Q: The target is the phage tail assembly protein of Salmonella enterica: MSALKKLTTITLPQEIVAVPELGEDAEIIIRQMSVGDMLEFESLCFDDQGKSSMPFNEFMMTLLICTMVDEDGNPIASMDERDVLMDSLSGTVAMRLFKAASRLNGLTAGGTDDIKKS

The starting minibinder is: SEKKMARARRKRRKGLRLFAKVLDDVFDFLGDDDDEIFENDPGLPADVFSYLNDSQDEIFYYADQDD

Predicted starting complex, target first:
Amino acid sequence: MSALKKLTTITLPQEIVAVPELGEDAEIIIRQMSVGDMLEFESLCFDDQGKSSMPFNEFMMTLLICTMVDEDGNPIASMDERDVLMDSLSGTVAMRLFKAASRLNGLTAGGTDDIKKS
Amino acid sequence: SEKKMARARRKRRKGLRLFAKVLDDVFDFLGDDDDEIFENDPGLPADVFSYLNDSQDEIFYYADQDD
Repeated sequence: MSALKKLTTITLPQEIVAVPELGEDAEIIIRQMSVGDMLEFESLCFDDQGKSSMPFNEFMMTLLICTMVDEDGNPIASMDERDVLMDSLSGTVAMRLFKAASRLNGLTAGGTDDIKKS
Repeated sequence: SEKKMARARRKRRKGLRLFAKVLDDVFDFLGDDDDEIFENDPGLPADVFSYLNDSQDEIFYYADQDD
């Protein structure tokens, strides 16, 4: 079994977030971005000089668009839908989803645990 | 060139690490009951987003100048 085949069969970590505000029993799957997804996310958010090109609300929604998937791992939204999502999601829902996406993709430095082995 | 792109990526990563600390502080402030906090102060979501936007601009501006 080649190393490439093993690499292409890795299931990326994901978290299911309940979002009853979008409908009864509604939930959103947040998945860690692949290397390719991360590069696309960075190209959407930063210019060639590494400067941010968008305000935080757009940065947040872009991360959600890059991390929200269906059960098959396909994106459920595109950048064409970012404005609709910003109009549709309350700040509470958006932050709930953003916390999960940030944690899974390493945007939070400490995470939820301050674990120290003695 | 590849060197210029590598420097840009390093500055971006530095900015992201600094911003991540702000995100950690905000998430610790909101905690597990952020739904309740937002319900008790309908203006708080806009305030949080404005704070994060201002912090993002400041952090990435300074990270870019740290060459």

A: All structures and binding effects discussed here are computed predictions, not measurements.

Q: Is the binder's N53I variant stronger or weaker than the starting sequence?

A: Weaker, by prediction. N53 in helix 3 rests against target P55 and F56 and hydrogen bonds to the F56 backbone. Isoleucine's side chain cannot make that bond, a plausible cause, though the variant has no reliable pose.

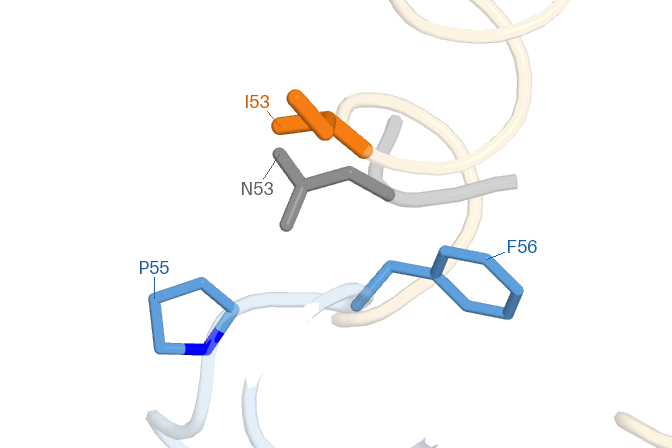
N53I beside target P55 and F56, with the old side chain gray, the new one orange and target residues blue. In every panel, a dashed line is a polar contact in that particular model; a bond that most other predictions lack is treated as absent in the text.

Q: Does D64P gain or lose affinity?

A: It loses predicted affinity. D64 forms a salt bridge with target K51. The variant's placement is uncertain, but proline lacks a backbone amide hydrogen and may disturb the end of helix 3.

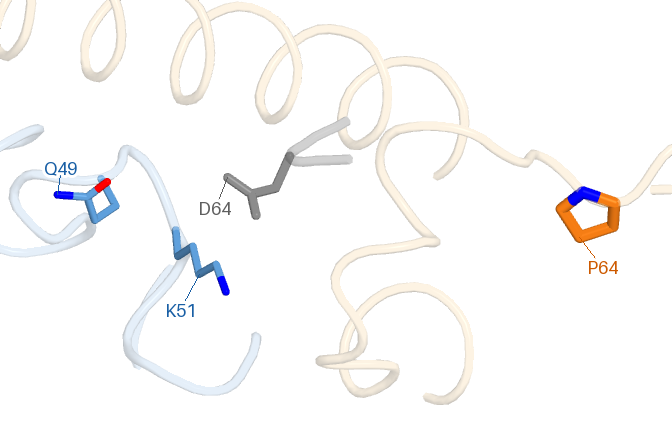
D64P laid onto the parent's pose, near target Q49 and K51.

Q: How would F38Q change the interaction?

A: It is expected to weaken it. F38 in helix 2 lies against target T92 and M95. Polar glutamine may cover that patch poorly without other changes nearby, but there is no dependable pose to check.

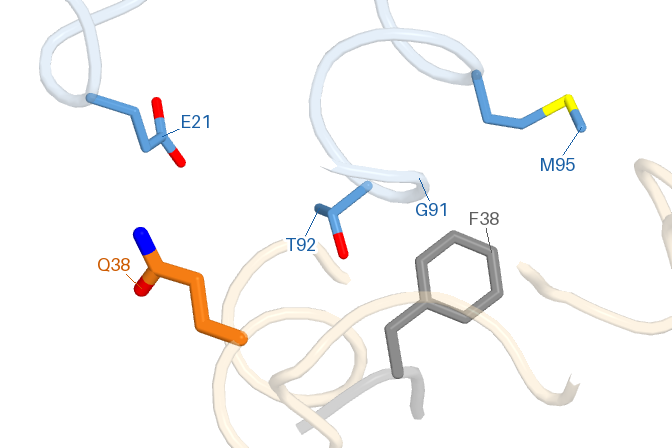
F38Q laid onto the parent's pose, near target T92 and M95.

Q: Is R12F likely to make the binder stickier?

A: Yes, it is predicted to be stickier, and it becomes the parent sequence. R12 in helix 1 forms a salt bridge with target E42 and touches F46. Phenylalanine instead packs against E42, C45 and F46. Binder R9 gains hydrogen bonds to target S43 and the L39 backbone, while target F46 trades binder L16 and F60 for M5. The new contacts appear to outweigh the lost ones.

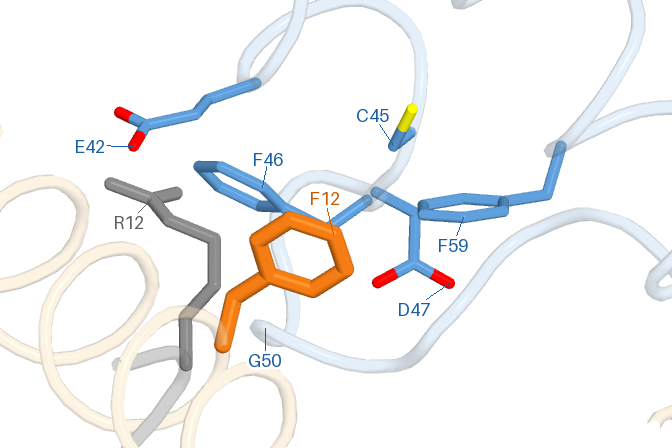
R12F among target E42, C45 and F46.

Q: Is the variant with M5R and V48Q stronger or weaker than the parent sequence?

A: Far weaker in the predictions, with no trustworthy pose. Binder M5 sits against target F46 and D48, while binder V48 only grazes target M95. Both edits remove hydrophobic side chains, and neither can be blamed alone.

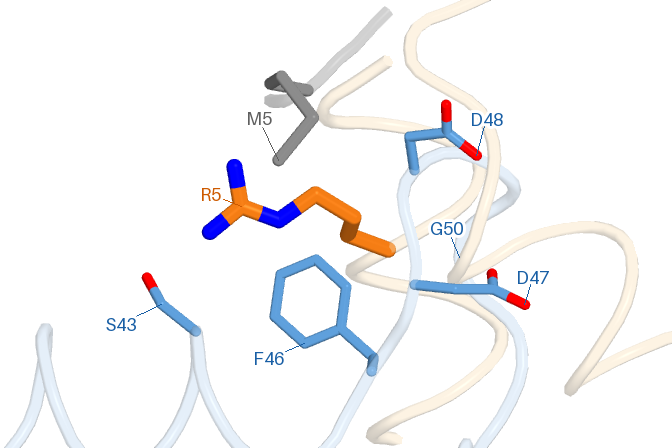
M5R laid onto the parent's pose, near target F46 and D48.

Q: Does combining A20H and L23W gain or lose affinity?

A: It loses a great deal of predicted affinity. In helix 1, A20 meets target T108 and L23 meets target F98. Either larger replacement could crowd the interface, though the variant cannot be placed with confidence.

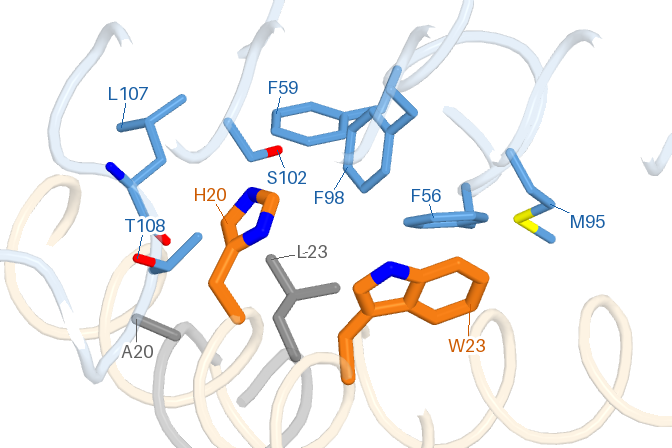
A20H and L23W near target F98, L107 and T108.

Q: How would F12K with F19M change the interaction?

A: Predicted binding hardly changes, so the parent sequence stays. Binder K12 keeps target E42 and F46 but loses C45, while binder M19 keeps target F56 and adds F59. The pose shifts: binder R9 loses its hydrogen bonds, and L16 picks up target F41, C45 and F46. Gains and losses may cancel.

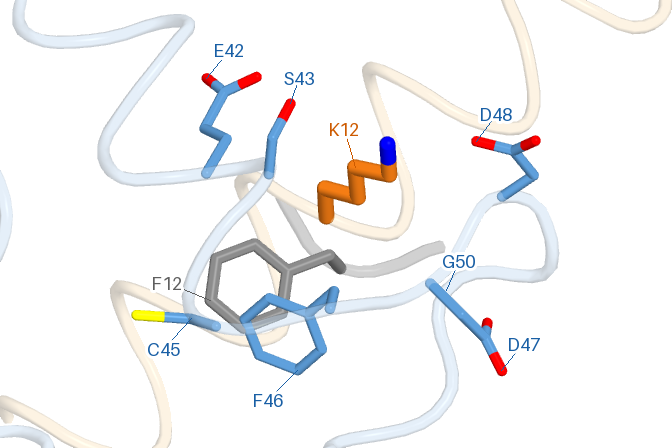
F12K near target E42, C45 and F46.

Q: Are P45Q and D64A together likely to make the binder stickier?

A: Yes, far stickier by prediction, and both helix 3 edits enter the parent sequence. Q45 touches target G91 as proline does. A64 packs against target K51, whereas D64 has no steady contact in the R12F parent. Binder L16, A20 and L23 all gain target L107, although binder D24 and Q56 each lose a hydrogen bond to the target backbone. The added hydrophobic packing may explain the gain, but the edits' shares cannot be separated.

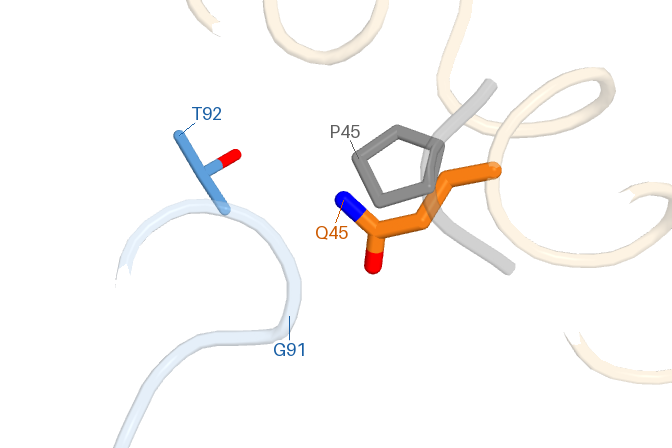
P45Q beside target G91 and T92.

Q: Is the F60Y variant a stronger or weaker binder?

A: Weaker, as modelled. Either ring on helix 3 lies against target S52. Binder D35 loses its salt bridge to target R96, and binder Q56 moves its hydrogen bond from the backbone of target M54 to that of F56. The local contacts do not explain why a hydroxyl hurts.

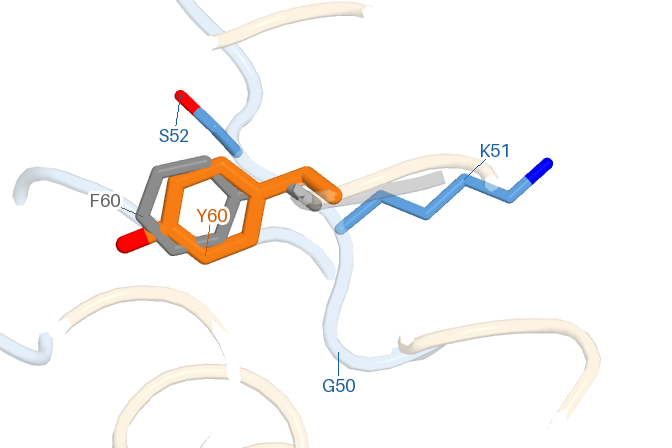
F60Y near target K51 and S52.

Q: Does L16A gain or lose affinity?

A: It loses computed affinity. L16 in helix 1 reaches target F59 and L107, while alanine makes no lasting contact, and binder A20 also loses L107. A methyl group is probably too short for this hydrophobic patch.

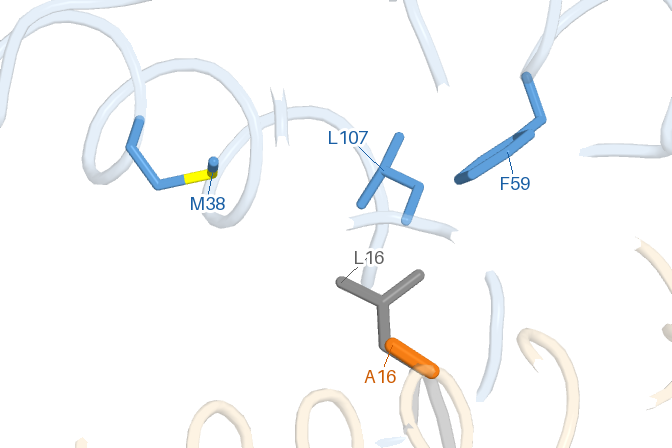
L16A near target F59 and L107.

Q: How would R9V with K11R change the interaction?

A: The pair is predicted to weaken it. Binder R9 forms a salt bridge with target E42 and hydrogen bonds to S43 and the L39 backbone; valine retains only the packing against F46. Binder position 11 has little contact either way, so R9V is the likelier cause, though it is not isolated.

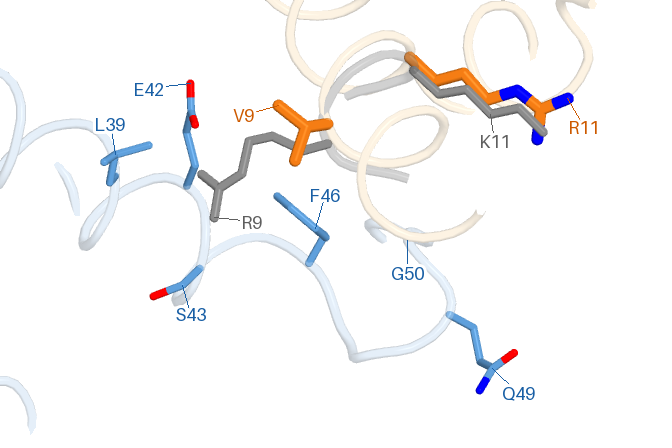
R9V and K11R near target L39, E42, S43 and F46.

Q: Is K21G likely to make the binder stickier?

A: No, binding is expected to stay about the same, and the edit is not kept. K21 in helix 1 only brushes target A109 and glycine makes no steady contact, so there is presumably little to lose.

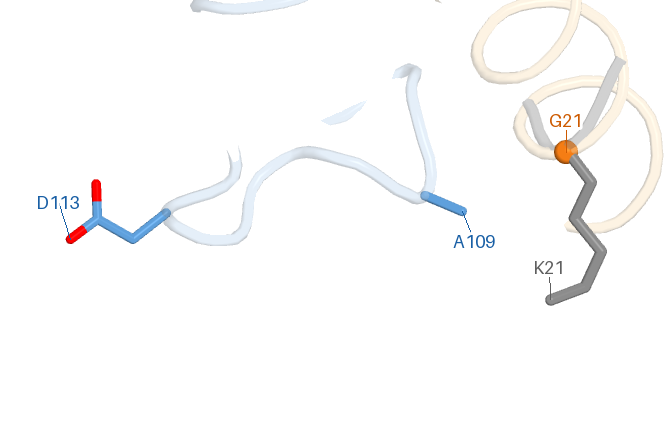
K21G near target A109 and D113.

Q: Is the variant with D35L and F38S stronger or weaker?

A: Neither; it is predicted to be about on par with the parent sequence, which stays. In helix 2, D35L trades target T92 and the R96 salt bridge for M95, while F38S gives up T92 and M95. Leucine may make up for the missing ring.

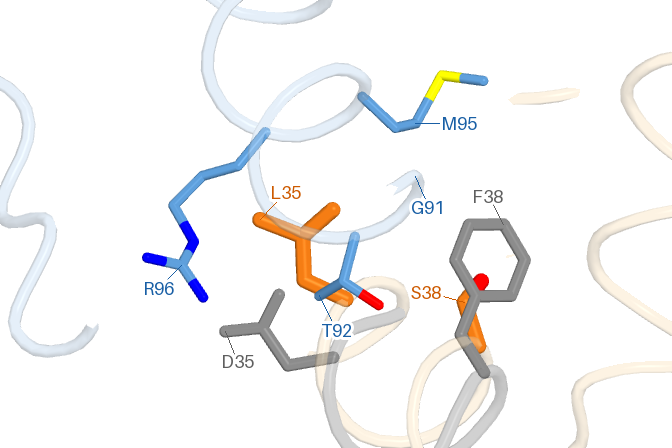
D35L and F38S near target T92, M95 and R96.

Q: Does L23E gain or lose affinity?

A: It loses predicted affinity heavily, and no clear pose emerges. Binder L23 nestles against target F98 and L107, where burying a negative charge would probably be costly.

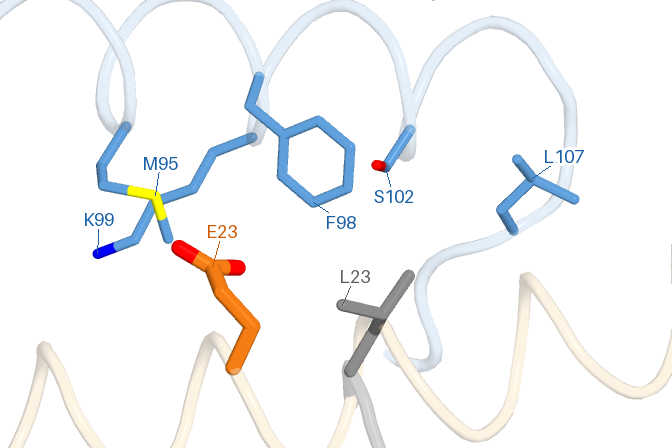
L23E near target F98 and L107.

Q: How would D34M change the interaction?

A: It is predicted to strengthen it greatly, and it joins the parent sequence. D34 in helix 2 offers only a salt bridge to target K99. Methionine packs against M95, R96 and K99, plausibly using the nonpolar stretches of the two basic side chains. Binder F60 and Y61 also gain target K51, while binder L23, F27 and L30 lose some packing.

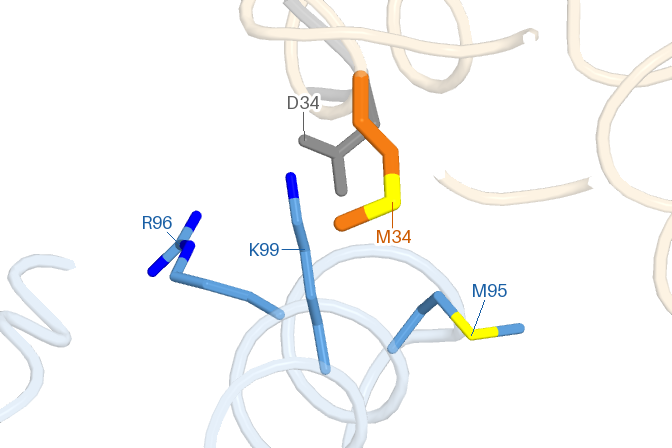
D34M among target M95, R96 and K99.

Q: Is M34E likely to make the binder stickier?

A: No, far less sticky by prediction. Glutamate restores the salt bridge to target K99 but gives up methionine's packing against M95, R96 and K99. Both acids fare poorly here, suggesting that hydrophobic character matters more than length alone.

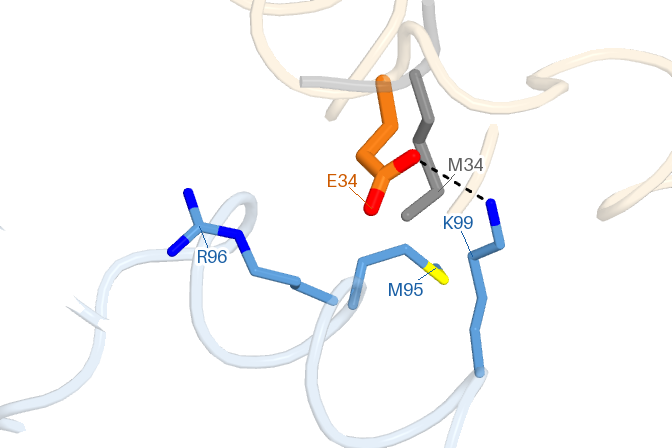
M34E among target M95, R96 and K99.

Q: Is the R13F variant a stronger or weaker binder?

A: Far weaker, as computed. R13 in helix 1 forms a salt bridge with target E42, whereas phenylalanine touches M38 instead. Binder M5 and A8 also lose target F46. The charge pair may help anchor this end of the helix.

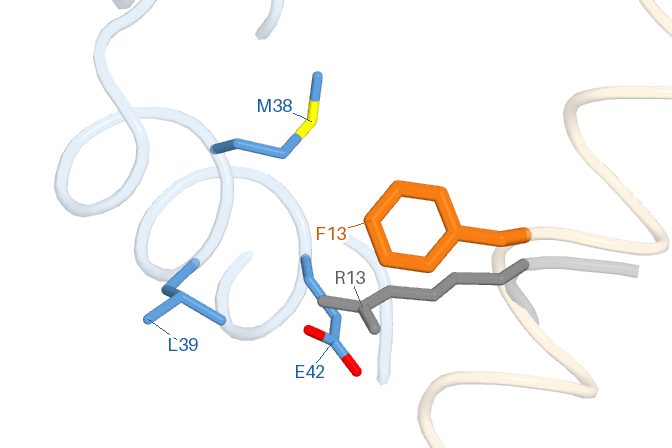
R13F near target M38, L39 and E42.

Q: Does L23F gain or lose affinity?

A: It loses predicted affinity. In this parent, binder L23 touches target F98 and T108; phenylalanine touches F59, F98 and L107. Those contacts do not explain the loss, though a rigid ring may fit less comfortably.

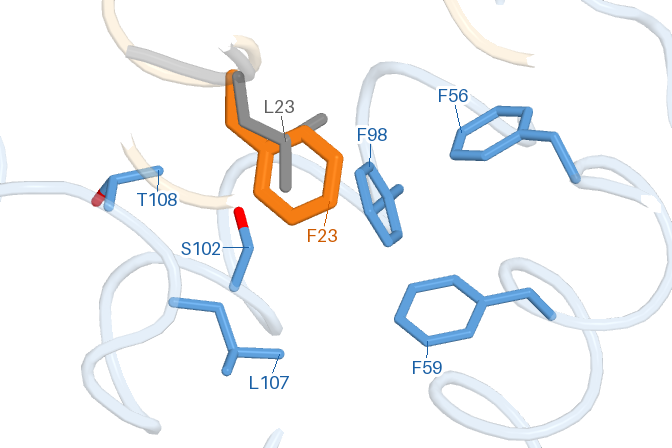
L23F near target F59, F98, L107 and T108.

Q: Which design is best overall?

A: The one carrying R12F, D34M, P45Q and D64A, which has a confidently modelled interface and is predicted to bind far better than the start: SEKKMARARRKFRKGLRLFAKVLDDVFDFLGDDMDEIFENDPGLQADVFSYLNDSQDEIFYYAAQDD

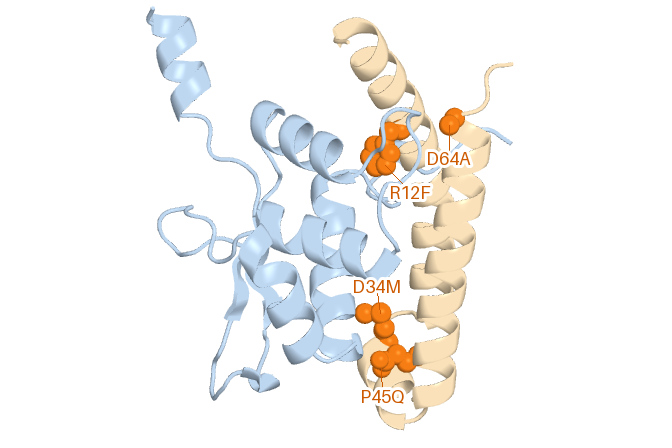
The whole final complex, with the target pale blue, the binder pale orange and side chains that differ from the start as orange spheres.

Q: What does this target want from a binder?

A: The predictions favor well-fitted hydrophobic side chains: leucine at binder position 16 against target F59 and L107, leucine at 23 against target F98, and methionine at 34 across target M95, R96 and K99. Phenylalanine beats arginine at 12, though lysine paired with F19M does about as well. Binder F27 and F49 also pack broadly but are untested, and Q45 and A64 are supported only as a pair.

They also favor keeping certain polar contacts: binder R13, and probably R9, with target E42, and binder N53 with the target F56 backbone. They disfavor a negative charge or extra bulk at 23, acids at 34, alanine at 16, glutamine alone at 38, tyrosine at 60 and proline at 64.